Interviewer: The binder covers a patch of loops and helices on a thioredoxin family protein from Gammaproteobacteria.

The target sequence is: MPIIKHLDQQSFTEALFNPEQQGQIAIIYFSASWCQPCKNMQPIFEQLPLYLDSSAINFGIVDIAQSPTLAPMYGIKSVPSIALFNDSRLVAIVAGEVSLQHAITKIRSALPID

The starting minibinder, 66 residues long, is: NKKDYEGMSKKKFEEFLELFLSVLRNAKNEEDHKKGQREILAVLRDYKDLSGDKKIFEESKAKAKQ

This is the structural model for those sequences.
């Protein structure tokens, strides 16, 4: 099972970058622990590694209260949000509660992955 | 936690507050609302200690308790 890491400022930066691999893909879930839509969407986010089948993808979760600089840094204006990074650049956001299939479809359209 | 706020501009902090308060306002039950209040108050205190901005702390604290 791929590991989904709970990220702080430092580990978030590390998740976006792999010095041994160009084009590092990171899929980061922005959430708050007391946010009911976030609680609903988190199990869907946690299933993504099973369907995206890439060992080169870094999956992480950011709690907006524990790392308060990250959401505004990338213009994340709502939670839950799945932020999609390619080569350290934000390329898309999947906002709100969505179905697993909808999330997979959006992610595959935005990232060079299967 | 205080290291996460270093270099944060007032504008970026206000953007965080808008996001956080909007989520808090939509909490569905008292337990979640109280947890969100505790978390925002901790963030506000850290920002006040680093920035010295007591006015934004008092204004934001009042909003978080509504």
């Amino acid at each position: 099972m791929p590991i989904i890491k709970h990220l702080d400022q430092q580990s978030f930066t590390e998740a976006l970058f792999n010095p041994e691999q160009q084009g590092q893909i990171a899929i980061i879930y922005f959430s708050a622990s007391w946010c009911q839509p976030c609680k609903n969407m988190q199990p869907i986010f946690e299933q993504l590694p099973l369907y995206l089948d890439s060992s080169a993808i870094n999956f992480g979760i950011v709690d907006i209260a524990q790392s308060p600089t990250l959401a505004p840094m990338y213009g994340i204006k709502s939670v839950p949000s799945i932020a999609l990074f390619n080569d350290s650049r934000l390329v898309a956001i999947v906002a709100g509660e969505v179905s697993l299939q909808h999330a997979i479809t959006k992610i595959r359209s935005a990232l060079p992955i299967d | 936690n205080k290291k996460d706020y270093e270099g944060m501009s007032k504008k970026k902090f206000e953007e965080f507050l808008e996001l956080f308060l909007s989520v808090l306002r939509n909490a569905k039950n008292e337990e979640d609302h109280k947890k969100g209040q505790r978390e925002i108050l901790a963030v506000l205190r850290d920002y006040k200690d680093l920035s010295g901005d007591k006015k934004i702390f008092e204004e934001s604290k009042a909003k978080a308790k509504q």

What does that patch offer?

Designer: Target Trp34 and Cys35 sit in one loop, Ile64 to Pro68 in another, and Thr69 and Pro72 in a helix. All structures and outcomes here are computed, not measured.

Interviewer: Each round mutates the parent, the best binder so far. True or false: Gly36 to Trp would favor binding.

Designer: False; predicted binding is far weaker. Gly36, in binder helix 3, just grazes target Trp34, and the variant has no reliable bound structure. There is probably no room for a large side chain.

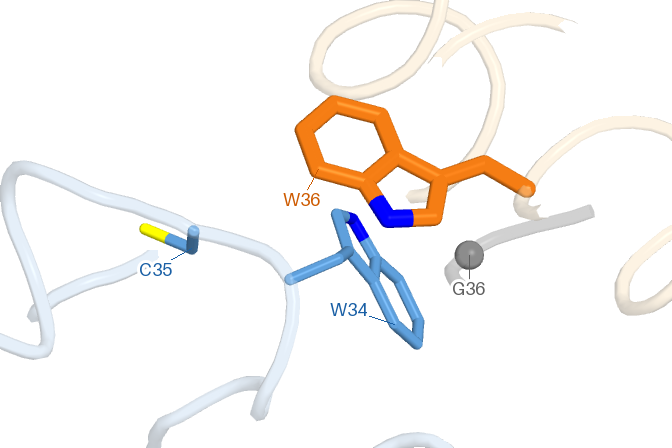
Gly36 to Trp beside target Trp34 and Cys35, with the old side chain gray, the new one orange and target residues blue. Each close-up shows one of several predicted models, with close polar atoms joined by dashes; only those that persist from model to model count as bonds in the text.

Interviewer: How do Phe16 to Arg, Asp32 to Glu and Glu39 to Lys change affinity?

Designer: Predicted affinity falls sharply. In the parent, Phe16 rests on target Pro68 and Pro72, Asp32 forms a salt bridge with target Lys39, and Glu39 hydrogen-bonds to target Trp34. The variant cannot be placed confidently. A charge against nonpolar prolines may be costly, but no mutation is isolated.

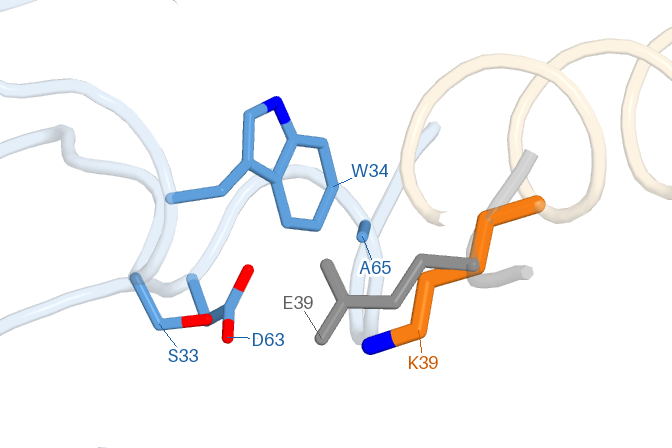
Glu39 to Lys near target Trp34, Asp63 and Ala65.

Interviewer: After Tyr5 to His, Leu24 to Ile and Glu39 to Ala, does binding go down?

Designer: Yes, it is predicted to drop. The parent's Tyr5 lies against target Pro68, while its Leu24 and Glu39 meet target Trp34. Alanine cannot make the glutamate's hydrogen bond, though without a dependable structure the cause stays open.

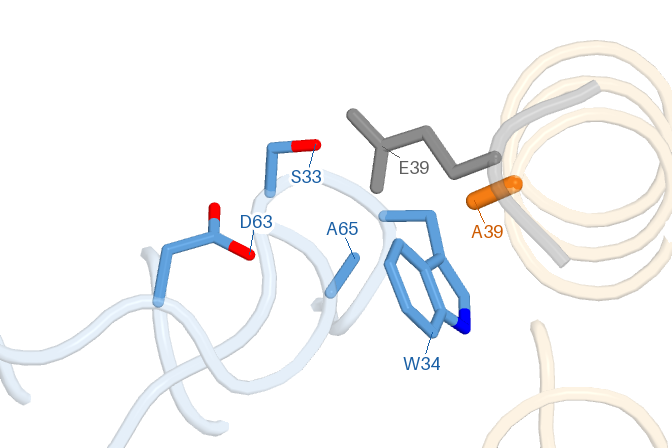
Glu39 to Ala near target Trp34, Asp63 and Ala65.

Interviewer: Will the target be bound less tightly after Phe20 to Pro?

Designer: No, far more tightly in the prediction, and this becomes the parent. Position 20, in binder helix 2, keeps target Trp34 and trades target Ala65 for Ile64. Binder Asp4 and Phe16 gain target Thr69, while binder Met8 and Lys12 lose their contacts. Proline usually strains a helix, so I suspect the benefit is shedding an oversized ring.

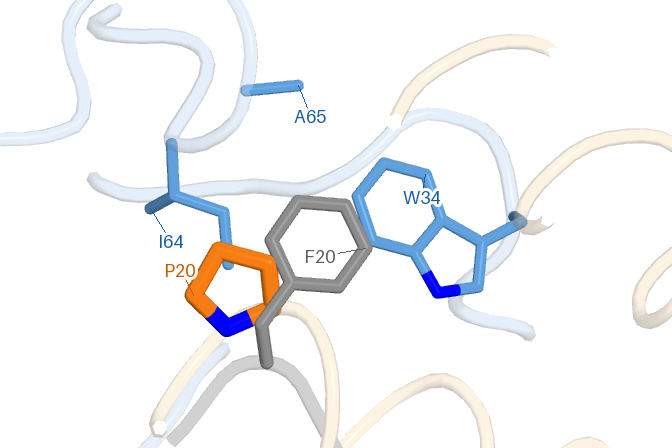
Phe20 to Pro with target Trp34, Ile64 and Ala65.

Interviewer: Do Phe16 to Leu, Val23 to Asp and Leu24 to Asp tend to improve or spoil binding?

Designer: They spoil predicted binding badly, leaving no convincing complex. The parent's Val23 sits against target Trp34 and Cys35, and its Leu24 brushes the same tryptophan. Two carboxylates there would probably give up water with little in return.

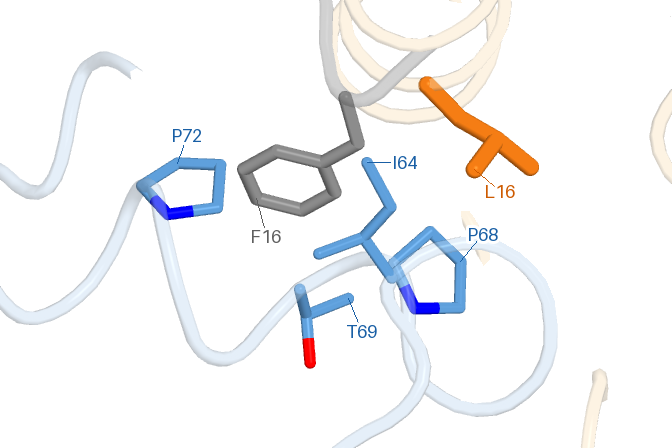
Phe16 to Leu, laid onto the parent's pose, near target Pro68, Thr69 and Pro72.

Interviewer: True or false: Tyr5 to Glu with Phe16 to Leu would favor binding.

Designer: False; modelled binding is about the same, so the parent stays. Binder Glu5 lets go of target Pro68, which binder Val43 picks up, and binder Leu16 keeps target Pro68 and Thr69 but loses Pro72. Leucine seems tolerable, casting suspicion on the previous round's aspartates.

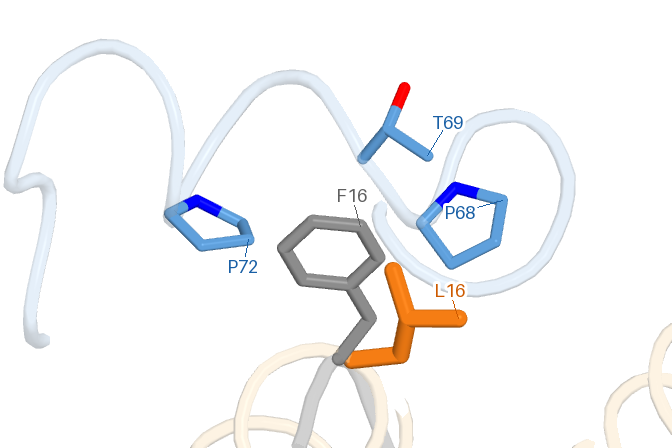
Phe16 to Leu with target Pro68, Thr69 and Pro72.

Interviewer: What do Tyr5 to Leu and Phe16 to Trp do to affinity?

Designer: They raise predicted affinity, and both are carried forward. Leu5, in binder helix 1, still touches target Pro68. Binder Trp16 covers target Pro68 and Pro72 and hydrogen-bonds to the backbone of target Ile64. Tryptophan has a ring NH that phenylalanine lacks, a plausible advantage, but the credit belongs to the pair.

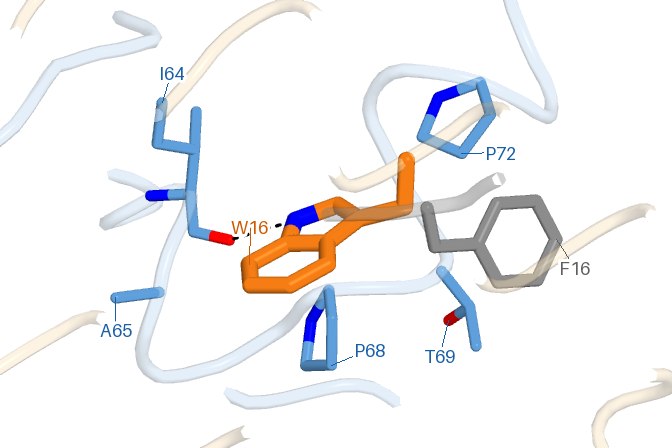
Phe16 to Trp with target Ile64, Pro68 and Pro72.

Interviewer: Does binding go down after Gly36 to Phe?

Designer: Yes, steeply in the prediction, and no trustworthy pose emerges. Another ring replaces the binder glycine next to target Trp34, again suggesting crowding.

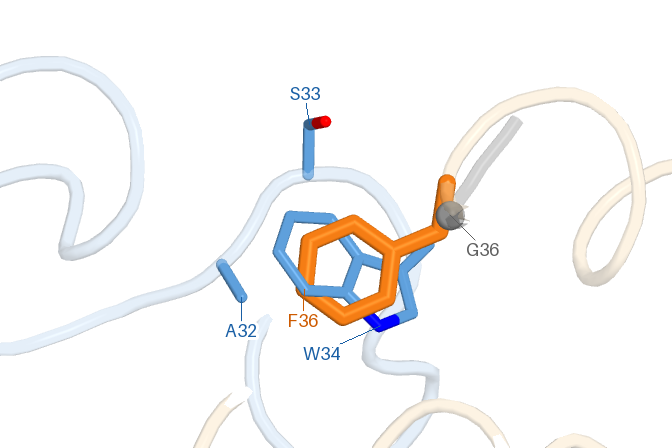
Gly36 to Phe, laid onto the parent's pose, near target Ala32, Ser33 and Trp34.

Interviewer: Will the target be held less tightly after Val43 to Glu?

Designer: Yes, the expected hold is much weaker. Both side chains reach from binder helix 3 to target Ala65, so the contacts alone don't explain it. Burying a charge against a methyl group may be the cost.

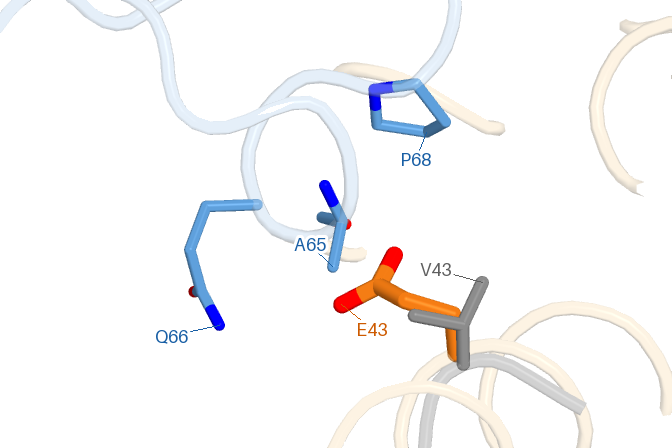
Val43 to Glu with target Ala65, Gln66 and Pro68.

Interviewer: Do Asn1 to Gln, Asp4 to Glu and Ile40 to Val help or hurt?

Designer: They hurt computed binding. Binder Gln1 touches target Gln66 but loses the backbone hydrogen bond to it, and the smaller binder Val40 stays on target Trp34. Binder Glu4 hydrogen-bonds to target Ser67 and the Gln9 backbone, which the aspartate only skims. Added hydrogen bonds need not mean a net gain.

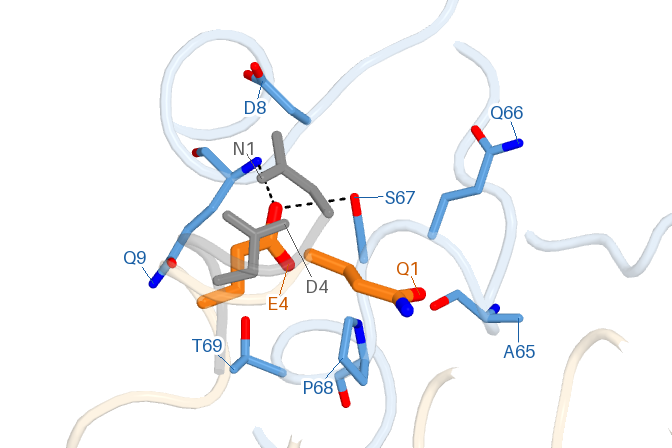
Asp4 to Glu and Asn1 to Gln near target Gln9, Gln66 and Ser67.

Interviewer: True or false: Leu5 to Tyr, Trp16 to Pro and Gly36 to Met would favor binding.

Designer: False; they strongly disfavor predicted binding, and the complex is uncertain. Binder Pro16 cannot donate tryptophan's hydrogen bond to target Ile64, and binder Met36 may crowd target Trp34. Their effects can't be separated from that of restoring tyrosine by target Pro68.

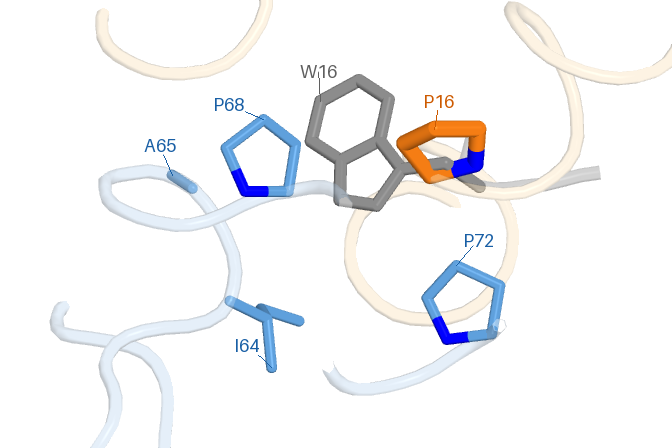
Trp16 to Pro, laid onto the parent's pose, near target Ile64, Pro68 and Pro72.

Interviewer: How does affinity respond to Met8 to Leu, Val23 to Phe and Glu39 to Tyr?

Designer: It is predicted to fall a long way, with no settled pose. The parent's Met8 touches target Thr69, its Val23 and Glu39 both meet target Trp34, and the glutamate hydrogen-bonds to target Gln66. Two new rings may overfill the space around that tryptophan.

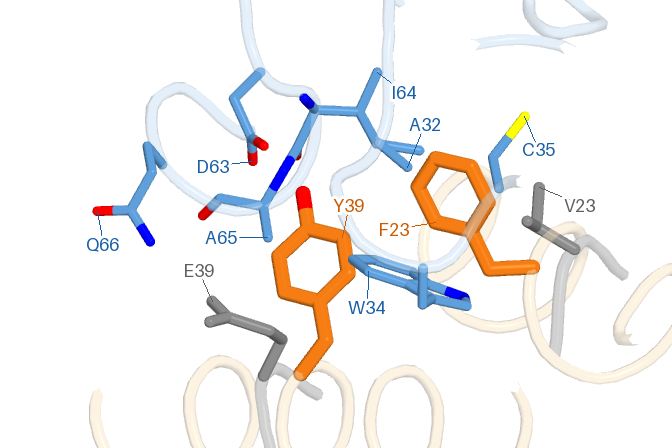
Glu39 to Tyr and Val23 to Phe, laid onto the parent's pose, near target Trp34, Cys35 and Gln66.

Interviewer: After Leu19 to Asn, does binding drop?

Designer: Yes, modelled binding drops greatly, and the binder has no clear placement. Leu19, in binder helix 2, nestles among target Ile64, Lys77, Ser78 and Val79. A polar amide probably cannot replace that hydrophobic packing.

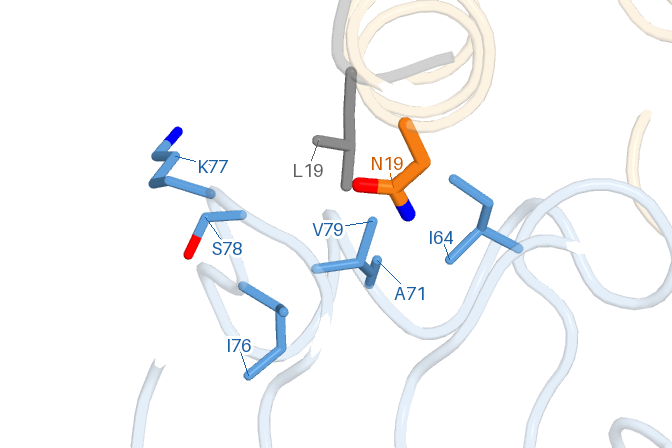
Leu19 to Asn, laid onto the parent's pose, near target Ile64, Lys77, Ser78 and Val79.

Interviewer: Will binding be looser after Leu5 to Tyr, Trp16 to Phe and Val23 to Thr?

Designer: Yes, far looser by prediction. The first two undo an earlier gain and remove the hydrogen bond to target Ile64. Binder Thr23 keeps target Trp34 and Cys35 and adds Val79, but its hydroxyl may suit those nonpolar neighbors poorly. Binder Asn1 and Met8 also lose contacts.

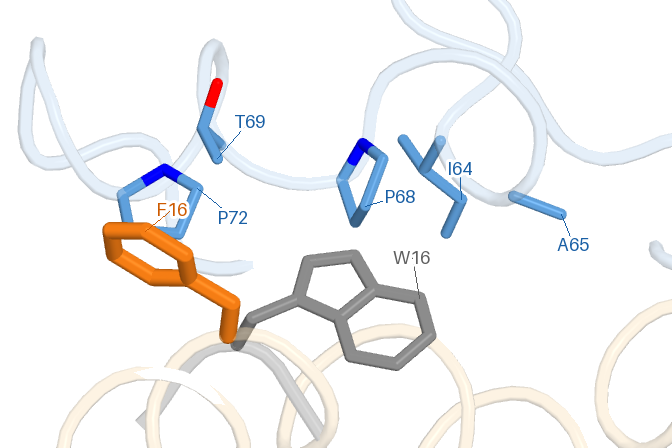
Trp16 to Phe with target Ile64, Pro68, Thr69 and Pro72.

Interviewer: Does Pro20 to Ala tend to improve or spoil binding?

Designer: It improves predicted binding and joins the parent. Binder Ala20 keeps target Trp34 but loses Ile64, while binder Lys12, Trp16 and Val43 gain target Pro72, Ala65 and Pro68, respectively. Alanine probably keeps the advantage of being small while suiting the helix better.

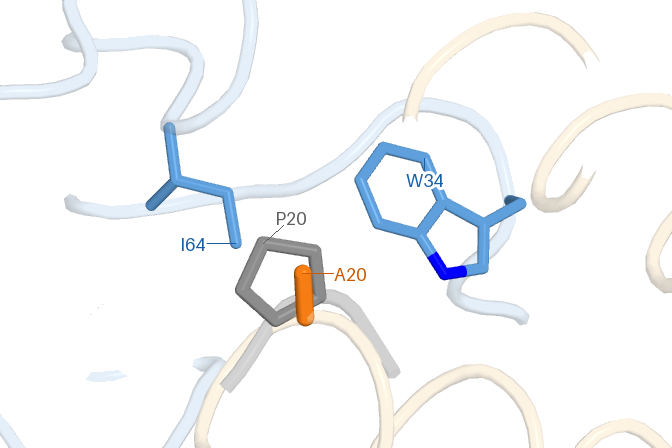
Pro20 to Ala with target Trp34 and Ile64.

Interviewer: True or false: Leu50 to Val, Ile56 to Leu and Lys63 to Arg would favor binding.

Designer: True, as computed, and all three are kept. These positions in binder helices 3 and 4 make no lasting contact with the target before or after. Binder Asp4 trades a hydrogen bond to target Ser67 for contact with target Gln9, but the contacts don't explain the gain.

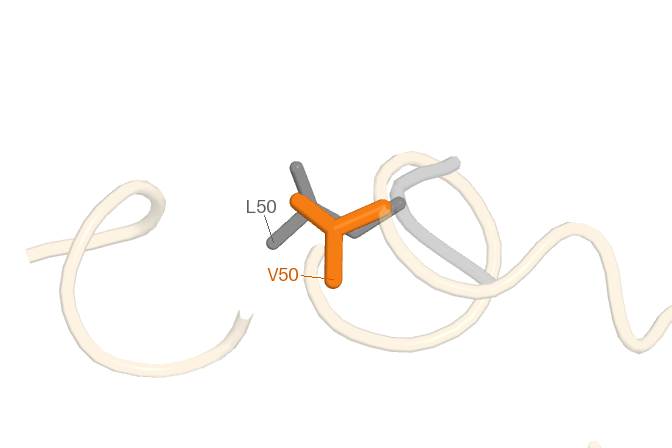
Leu50 to Val, with no target residue close enough to draw.

Interviewer: How does Val43 to Tyr change affinity?

Designer: It greatly lowers expected affinity. Binder Tyr43 keeps target Ala65 and Pro68 and even hydrogen-bonds to that alanine's backbone. However, binder Trp16 loses target Ala65 and Pro72, so the larger ring may disturb the packing nearby.

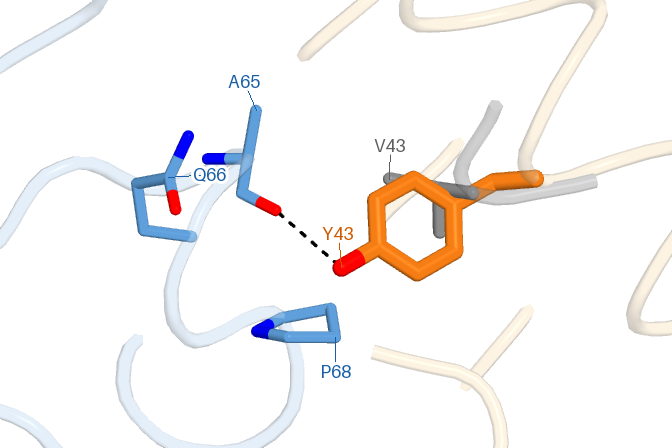
Val43 to Tyr with target Ala65, Gln66 and Pro68.

Interviewer: Does binding go down after Leu24 to Ile and Gly36 to Met?

Designer: Yes, predicted binding is far weaker. Binder position 24 loses target Trp34, while binder Met36 presses against it, and binder Glu39 ends up near the like charge of target Asp63. Neither mutation is isolated, but every variant that enlarges binder Gly36 fares much worse.

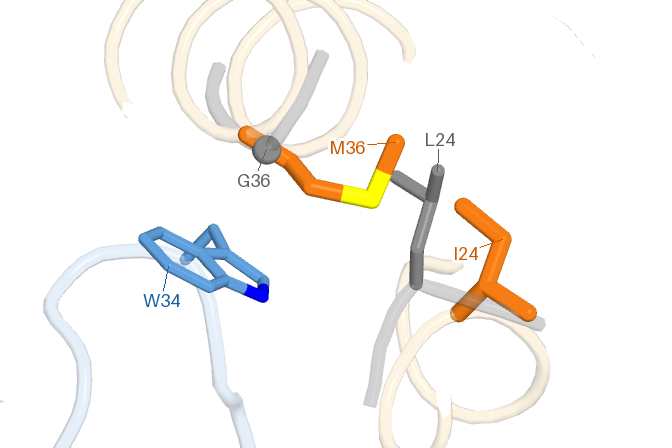
Leu24 to Ile and Gly36 to Met beside target Trp34.

Interviewer: Which design comes out best overall?

Designer: The one carrying Leu5, Trp16, Ala20, Val50, Leu56 and Arg63. It is predicted to bind far better than the start, with a confidently modelled interface.

Its sequence is: NKKDLEGMSKKKFEEWLELALSVLRNAKNEEDHKKGQREILAVLRDYKDVSGDKKLFEESKARAKQ

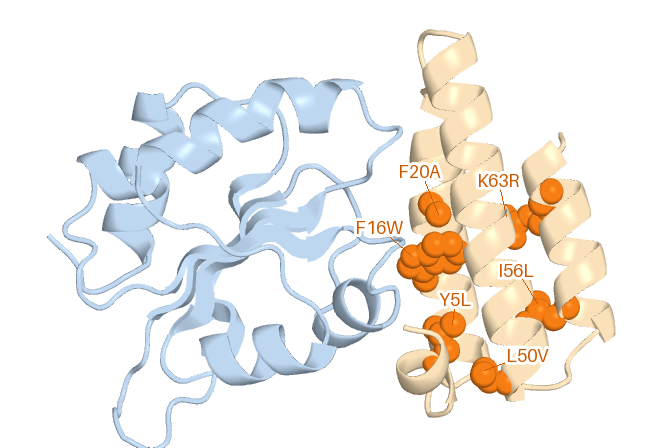
The final complex, with the target pale blue, the binder pale orange and side chains that differ from the start as orange spheres.

Interviewer: What does this target want from a binder?

Designer: The predictions favor a close, uncrowded fit around target Trp34, made by binder Ala20, Val23, Leu24 and Ile40 together with Asp32, Lys35 and Glu39. They prefer a small residue at binder position 20 and glycine at 36.

Elsewhere they favor hydrophobic binder Leu19 against target Ile64 and Ser78, and compact, nonpolar binder Val43 against target Ala65 and Pro68. Binder Leu5 and Trp16 work as a pair over target Pro68, with the tryptophan hydrogen-bonding to the target backbone.

They argue against bulk at binder positions 20, 36 and 43, a polar amide at 19 and negative charge at 43. Less certainly, since those mutations come in groups, they disfavor polar or charged side chains at 23 and 24, and arginine or proline at 16.